User: The target is a DUF4440 domain-containing protein from Sphingopyxis: MQVIEAIAACDEALRTAMLAGDAEALEQLLADDMIFVDQQGVRRSRDDDIAAHRSGLLDLSSLDFRGDRLVRPYGDLASVVVTTDVAGSYGGTAFFGTFSYLRLWKQQGDRWQIILAQCTACPSSEL

The starting nanobody, numbered sequentially, is: EVQLVESGGGLVQAGGSLRLSCAASGFLIRLYTTTWYRQAPGKEREWVAAISNSGETKYADSVKGRFTISRDNSKNTVYLQMNSLKPEDTAVYYCNVVSFLGLLPLRIYWGQGTQVTVSS

Modelled complex:
């Protein structure tokens, strides 16, 4: 219960930081050696993500959840699964879509950091 | 190797129709947002229409009701059906794909463009 609420709060801080382009907040939430696997199966690093936010090219306009976060604790780890409607632009090119995210949070003392994440492109339920 | 190839452009009379194709190779186009842009000589590039990975579509006000964007996943191709064409639609049309990666888009892919000319 308390762990689930703590992870949901961390995951909300991530959402807020991405929408604000807050690279300093992302540095606190993303582990140094985090791996992100994109919807095409390509592995990306934490530094790639931070650099995009610092570039001034990325402008996320919305990150809206479809339904609740599914949060599961496993000791000092916790998983989050959530379907997200994303919109924004990169380098002046607009994008929008629906993705299912899996994020793995690890407890690092009194804070949690993402150590692994993956997204999957998903169709609308109405398609 | 990632590639986008536009086709289907040409010369058409005002009021006519054309169907543009954006064929992708090296990746699954259904996983991304595909956008059509156009650029007339001496003008800035103009956003026209987009289709998301989920199939949601959006259109510029200037083309609503006349243009339809669609996707055929079996052919890895996005289409722009252009009806009721006007001389103002004359431009080079480009398709574009943004590789959105959860936390960060990593690549923008552009085709080389296809010319559409609408005579009065």
């Amino acid at each position: 219960m308390q762990v689930i609420e703590a992870i949901a709060a961390c995951d909300e801080a991530l959402r807020t930081a991405m929408l604000a382009g807050d690279a300093e907040a992302l540095e606190q939430l993303l582990a140094d050696d985090m791996i992100f696997v994109d919807q095409q199966g390509v592995r990306r690093s934490r530094d790639d993500d931070i650099a995009a936010h610092r570039s001034g090219l990325l402008d996320l306009s919305s990150l809206d959840f479809r339904g609740d976060r599914l949060v599961r604790p496993y000791g000092d780890l916790a998983s989050v699964v959530v379907t997200t409607d994303v919109a924004g632009s990169y380098g002046g090119t607009a994008f929008f879509g629906t993705f299912s995210y899996l994020r793995l949070w690890k407890q690092q003392g009194d804070r949690w950091q993402i150590i692994l994440a993956q997204c999957t492109a998903c169709p609308s339920s109405e398609l | 190797e990632v590639q986008l190839v536009e086709s289907g452009g040409g010369l058409v009379q005002a009021g006519g129709s054309l169907r543009l194709s954006c064929a992708a190779s090296g990746f699954l186009i259904r996983l991304y947002t595909t956008t059509w842009y156009r650029q007339a000589p001496g003008k800035e590039r103009e956003w026209v229409a987009a289709i998301s990975n989920s199939g949601e579509t959006k259109y510029a006000d200037s083309v609503k009701g006349r243009f339809t964007i669609s996707r055929d996943n079996s052919k890895n191709t996005v289409y722009l059906q252009m009806n009721s064409l006007k001389p103002e639609d004359t431009a080079v049309y480009y398709c574009n794909v943004v590789s959105f990666l959860g936390l960060l888009p990593l690549r923008i892919y552009w085709g080389q463009g296809t010319q559409v000319t609408v005579s009065s």

Model: All structures and binding effects here, however plausible, are computed rather than measured.

User: The first step is L101R+L103F in CDR3. L101 touches target F36, D38 and R44; L103 touches target L14, M18 and D49. What happens?

Model: Predicted binding is about the same, so the parent sequence stays. R101 forms a salt bridge with target D49 but sits near positive R44, effects that may cancel. F103 meets target M18, L60 and Y101.

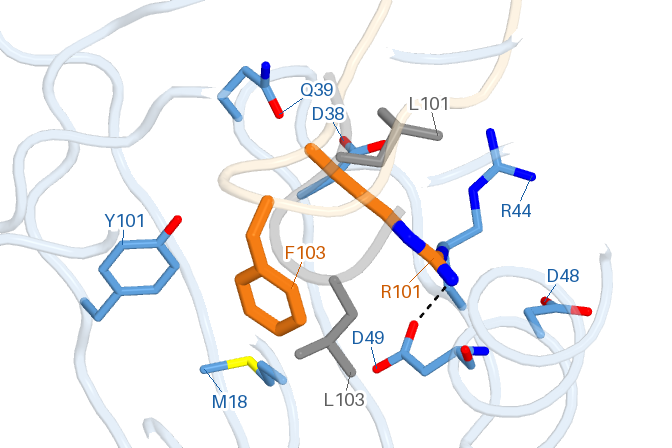
L101R+L103F near target D38, R44 and D49, with the old binder overlaid on the new pose (old side chains gray, new orange, target blue). Only one of the repeated predictions is pictured each time, with dashes for its possible hydrogen bonds; only those that persist from model to model count as bonds in the text.

User: What about L31S+T33V in CDR1? L31 contacts target Q39 and A121, while T33 rests on F95 and F96, hydrogen-bonding to the F96 backbone.

Model: This is predicted to diminish binding and is dropped. No reliable pose emerges, though valine lacks the hydroxyl that may supply that bond.

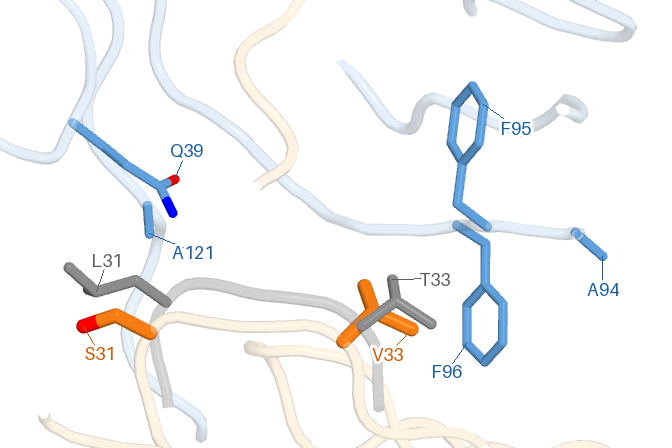
L31S+T33V with target Q39, F95, F96 and A121.

User: And I51F+L106A? I51 in CDR2 grazes target F96, and L106 in CDR3 grazes D48.

Model: Predicted binding hardly moves, so neither is kept. F51 has no consistent contact and A106 meets target Y90. Both original residues probably contribute little here.

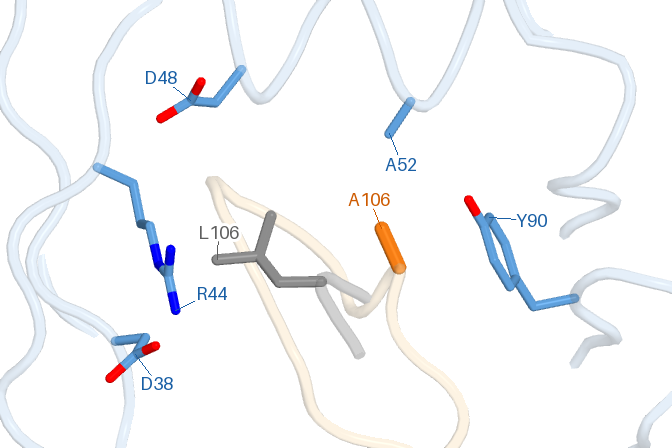
L106A with target D48, A52 and Y90.

User: Next is N53D+L103T. N53 in CDR2 touches target G97 and A121 and hydrogen-bonds to the T98 backbone; L103 lies against L14, M18 and D49.

Model: Predicted binding is weaker, and the parent sequence stands. The pose is uncertain, but losing asparagine's hydrogen-bond donor or leucine's nonpolar bulk could matter.

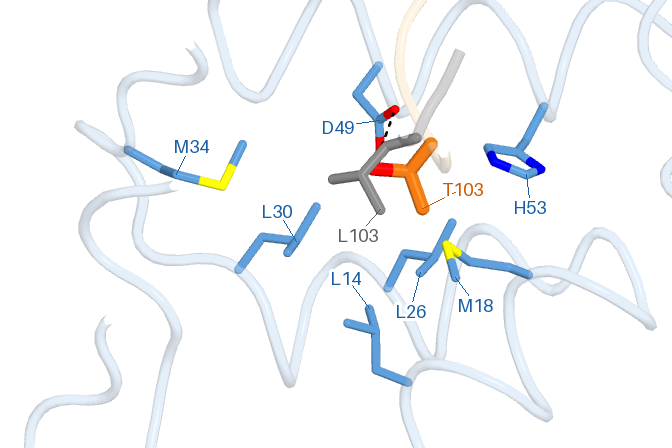
L103T with target L14, M18 and D49.

User: How does L103F do alone, replacing those same leucine contacts?

Model: It is predicted to leave binding essentially unchanged and is not adopted. The ring retains those neighbors and adds target M34, F36 and R103, with a backbone hydrogen bond to D49. More contacts need not mean a better design.

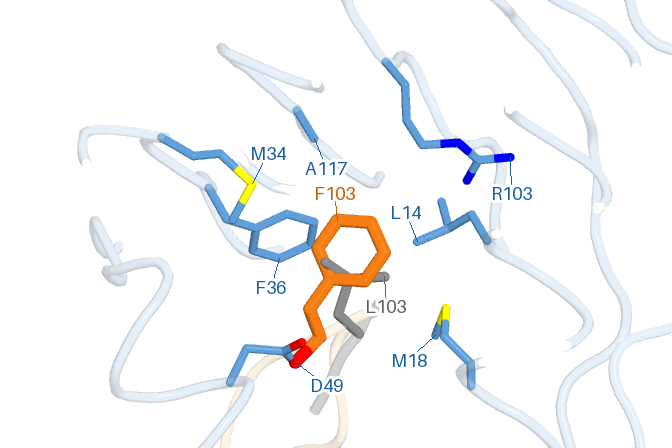
L103F with target L14, M18, M34 and F36.

User: What of T33S+S54T? T33 has its contacts with target F95 and F96, and S54 in CDR2 brushes T98 and C122 through S124.

Model: The pair is predicted to boost binding and enters the parent sequence. S33 keeps the bond to the target F96 backbone, while T54 settles against C122. Threonine's added methyl may improve that fit, but neither mutation is tested alone.

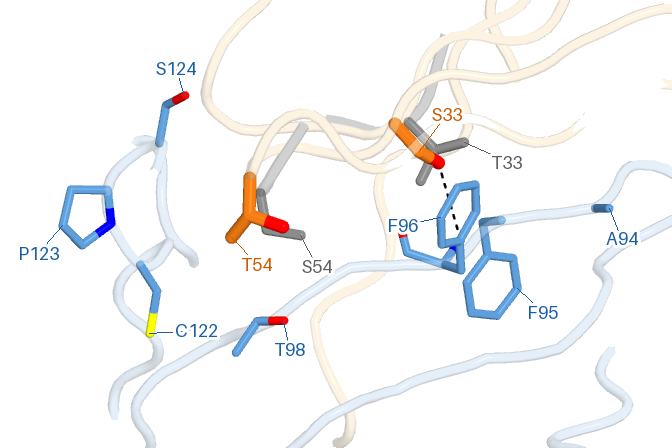
T33S+S54T with target F96, T98 and C122.

User: Then E56W+S99V? E56 in CDR2 leans on target F96, and S99 in CDR3 skims R44.

Model: These are predicted to destabilize the complex and are discarded. Tryptophan might crowd target F96, but without a trustworthy pose the cause is unclear.

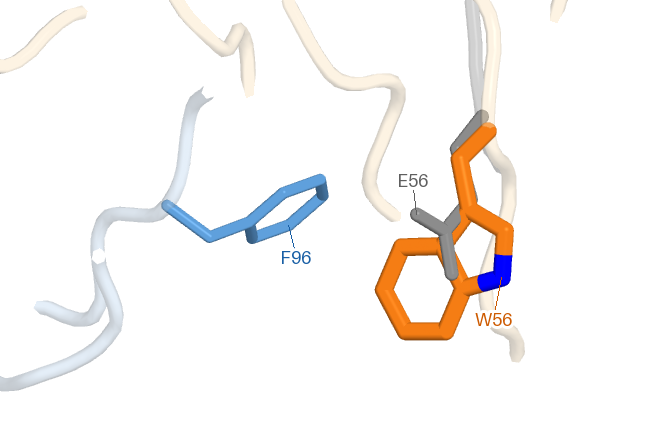
E56W beside target F96.

User: How about F27R+P105E? F27 in CDR1 lightly touches target Q40; P105 in CDR3 now lies against D48 and D49.

Model: Predicted binding is far weaker, so the parent sequence remains. There is no dependable pose, though glutamate could be repelled by those target aspartates, and removing proline could loosen the loop.

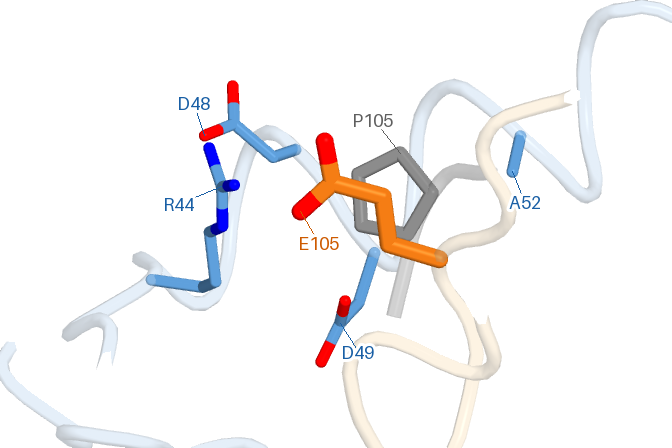
P105E with target R44, D48 and D49.

User: Consider S99M+I108P in CDR3. S99 skims target R44, and I108 contacts Y90.

Model: This step is predicted to boost binding greatly, and both mutations are carried forward. M99 only brushes target Q40 and P108 stays on Y90, but binder L103 gains target Y101, and binder L104 gains H53 and L58. The benefit may come from a reshaped loop.

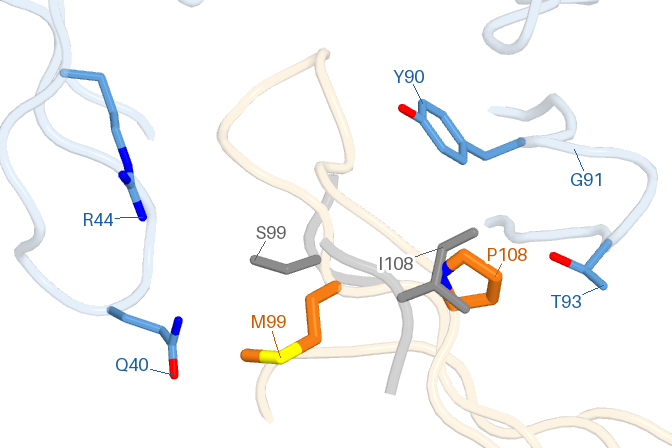
S99M+I108P with target Q40, R44 and Y90.

User: What does L31R+L103Y do? L31 touches target Q39, Q40 and A121; L103 now sits among target M18, L63, V86 and Y101.

Model: It is predicted to diminish binding sharply and is set aside. R31 retains only target A121, and Y103 finds no stable partner. Both add polarity where leucine may fit better.

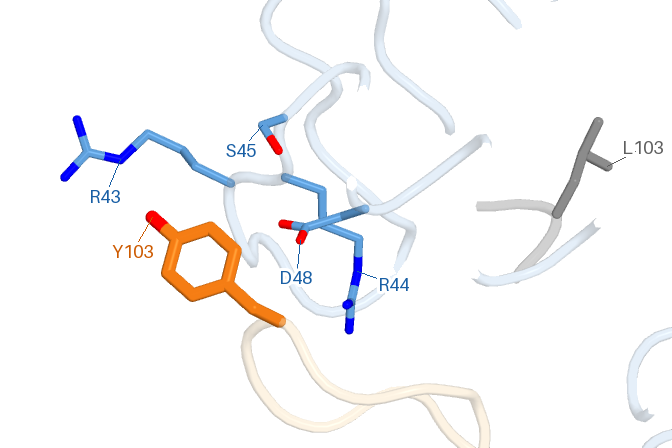
L31R+L103Y, shown at position 103 near target R43, R44 and D48, with the old binder overlaid on the new pose.

User: And L103F+P108S, with L103 in that same pocket and P108 on target Y90?

Model: Predicted binding is much weaker, so neither stays. F103 shifts toward target L14, M34 and F36, S108 hydrogen-bonds to T93, and binder L104 loses target H53 and L58. L103F was neutral earlier, which casts suspicion on losing proline, though the parent sequence has since changed.

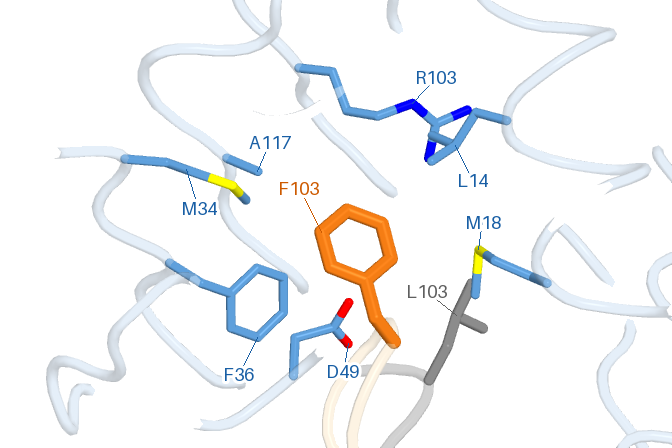
L103F with target L14, M18, M34 and F36.

User: Next, K58R+L101R. K58 in CDR2 rests on target F96, and L101 on D38 and R44.

Model: The complex is predicted to be destabilized, and the pair is dropped. R58 still meets target F96. R101 forms a salt bridge with D38, but repulsion from nearby R44 may offset it.

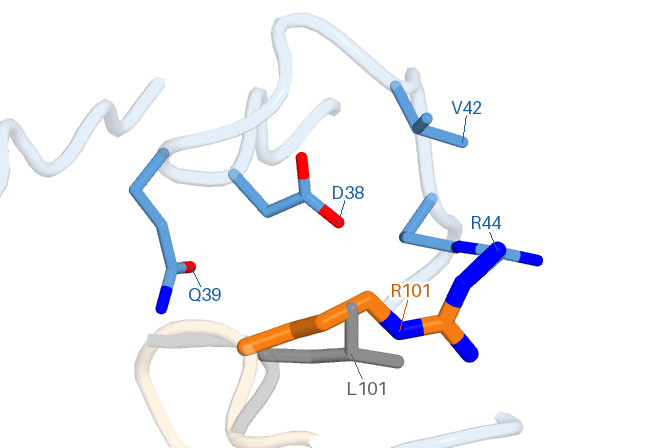
L101R with target D38 and R44.

User: What about F100V+L101R? F100 in CDR3 contacts target F95 and F99, and L101 is as before.

Model: Predicted binding is far weaker, leaving the parent sequence unchanged. V100 keeps target F95 and makes a backbone hydrogen bond to Q39 but loses F99, while R101 again lies near R44. Valine may be too small for this aromatic patch.

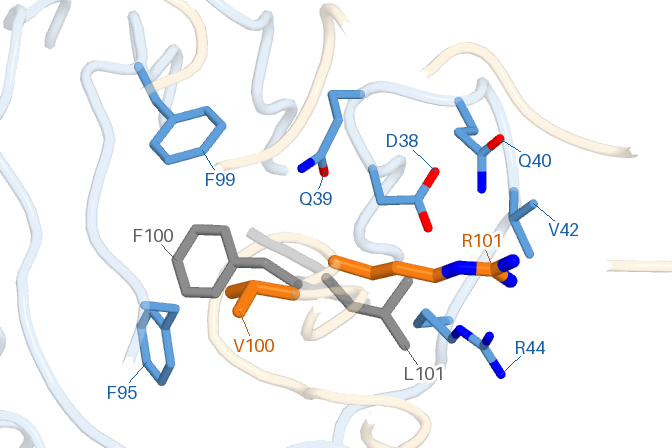
F100V+L101R with target R44, F95 and F99.

User: And S33Y+F100N? S33 hydrogen-bonds to the target F96 backbone, while F100 lies on target F95 and F99.

Model: These are predicted to destabilize the complex severely and are not kept. No convincing pose results. Tyrosine may be too bulky for serine's place, and asparagine too polar for phenylalanine's.

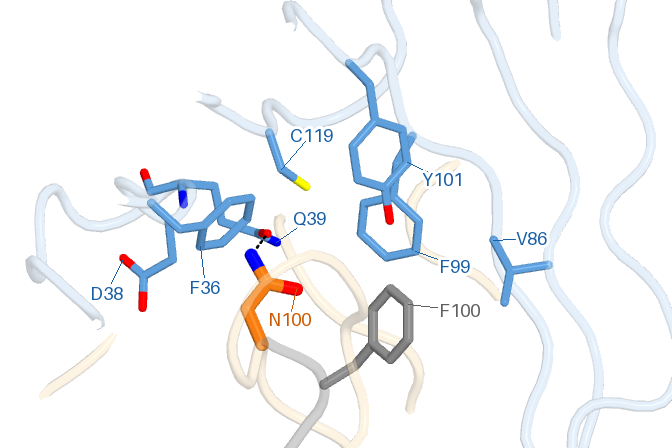
F100N with target V86, F99 and Y101.

User: How does F100H+L106F fare? F100 has the same partners, and the L106 backbone hydrogen-bonds to target Y90.

Model: It is predicted to diminish binding, so the parent sequence holds. H100 merely brushes target D38 and Q39, and F106 loses the bond to Y90. A polar ring may substitute poorly for phenylalanine.

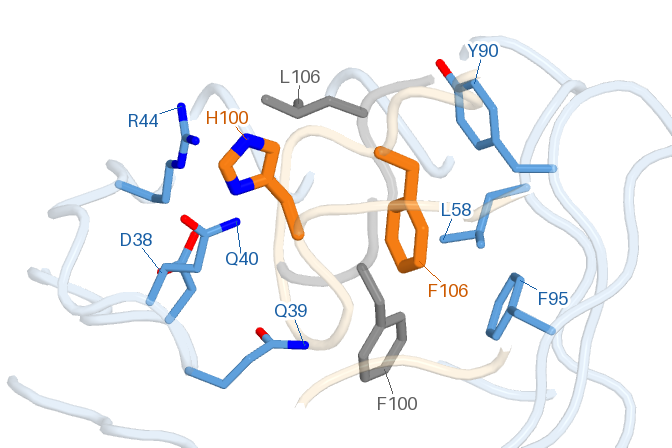
F100H+L106F with target D38, Q39, Y90 and F95.

User: What about L101P, replacing the leucine against target D38 and R44?

Model: Predicted binding is stronger, and the mutation joins the parent sequence. P101 nestles against target F36, Q39, F99 and C119, with a backbone hydrogen bond to R44, while binder F100 gains target L58 and L60. Proline probably holds the loop in a turn suited to this largely nonpolar surface.

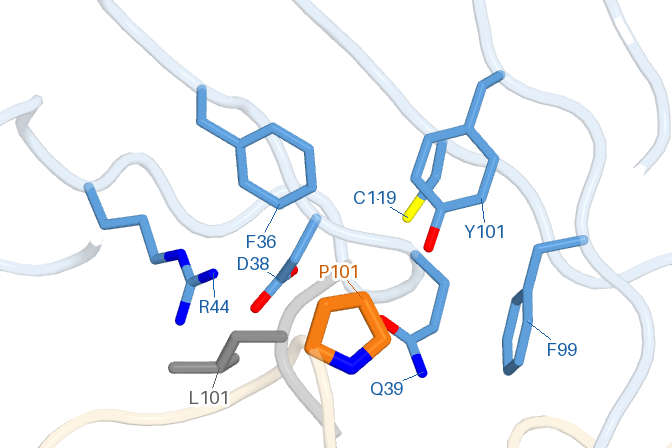
L101P with target F36, Q39, F99 and C119.

User: Then K58R+P105L? K58 rests on target F96, and P105 now has no consistent target contact.

Model: This is predicted to diminish binding greatly and is discarded. R58 keeps target F96, and L105 only skims R44, D48, D49 and A52. Binder N53, T54 and F100 each lose a contact. Proline may support the loop's shape, though K58R also appeared in an earlier loss.

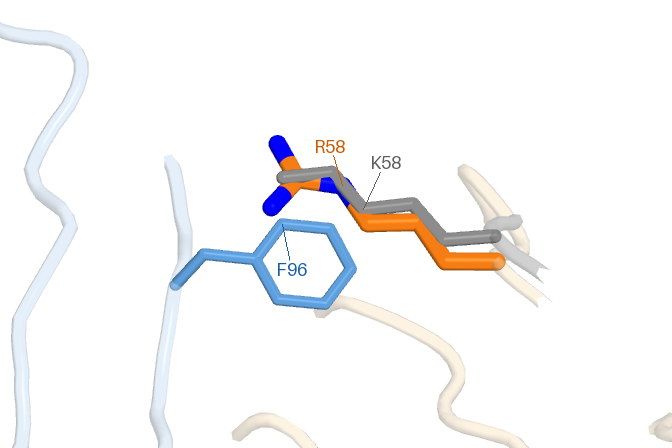
K58R beside target F96.

User: And F27E+F100L? F27 grazes target Q40; F100 touches target L58, L60, V86 and F95, with a backbone hydrogen bond to Q39.

Model: Predicted binding is much weaker, so neither is kept. E27 still grazes target Q40. L100 keeps Q39 and F95 and gains F99 but loses L58, L60 and V86, while binder L31 loses target Q39 and Q40. Leucine may underfill the site, or E27 may unsettle CDR1.

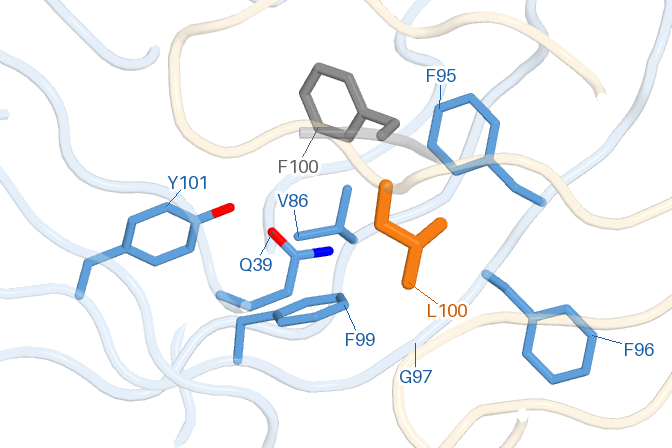
F100L with target Q39, V86, F95 and F99.

User: Which design is best overall, and what does this target want?

Model: The best carries T33S+S54T+S99M+L101P+I108P, with predicted binding far stronger than at the start: EVQLVESGGGLVQAGGSLRLSCAASGFLIRLYSTTWYRQAPGKEREWVAAISNTGETKYADSVKGRFTISRDNSKNTVYLQMNSLKPEDTAVYYCNVVMFPGLLPLRPYWGQGTQVTVSS

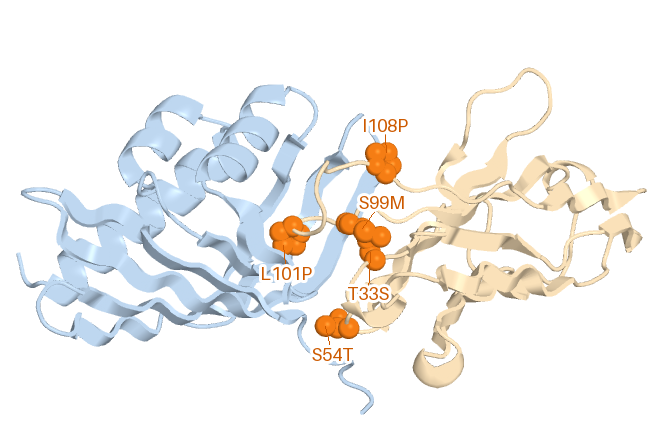
The final complex, with the target pale blue, the binder pale orange and mutated side chains as orange spheres.

The predictions favor a nonpolar CDR3, with binder F100 against target L58, L60, V86 and F95, P101 against F36 and F99, and P108 on Y90 and T93. Leucine suits binder position 103, although its partners shift between models.

Around that core, they favor small polar residues at binder 33, 53 and 54, hydrogen-bonding to the target at F96, T98, C122 and S124. Binder L31 and Y32 cover target Q39 and Q40, while A50, S52, E56 and K58 surround target F96.

They disfavor smaller or polar residues at binder 100, charge at 27, and replacing the prolines at 105 and 108, while arginine at 101 brings no gain. These cautions rest on paired mutations, so individual blame remains uncertain.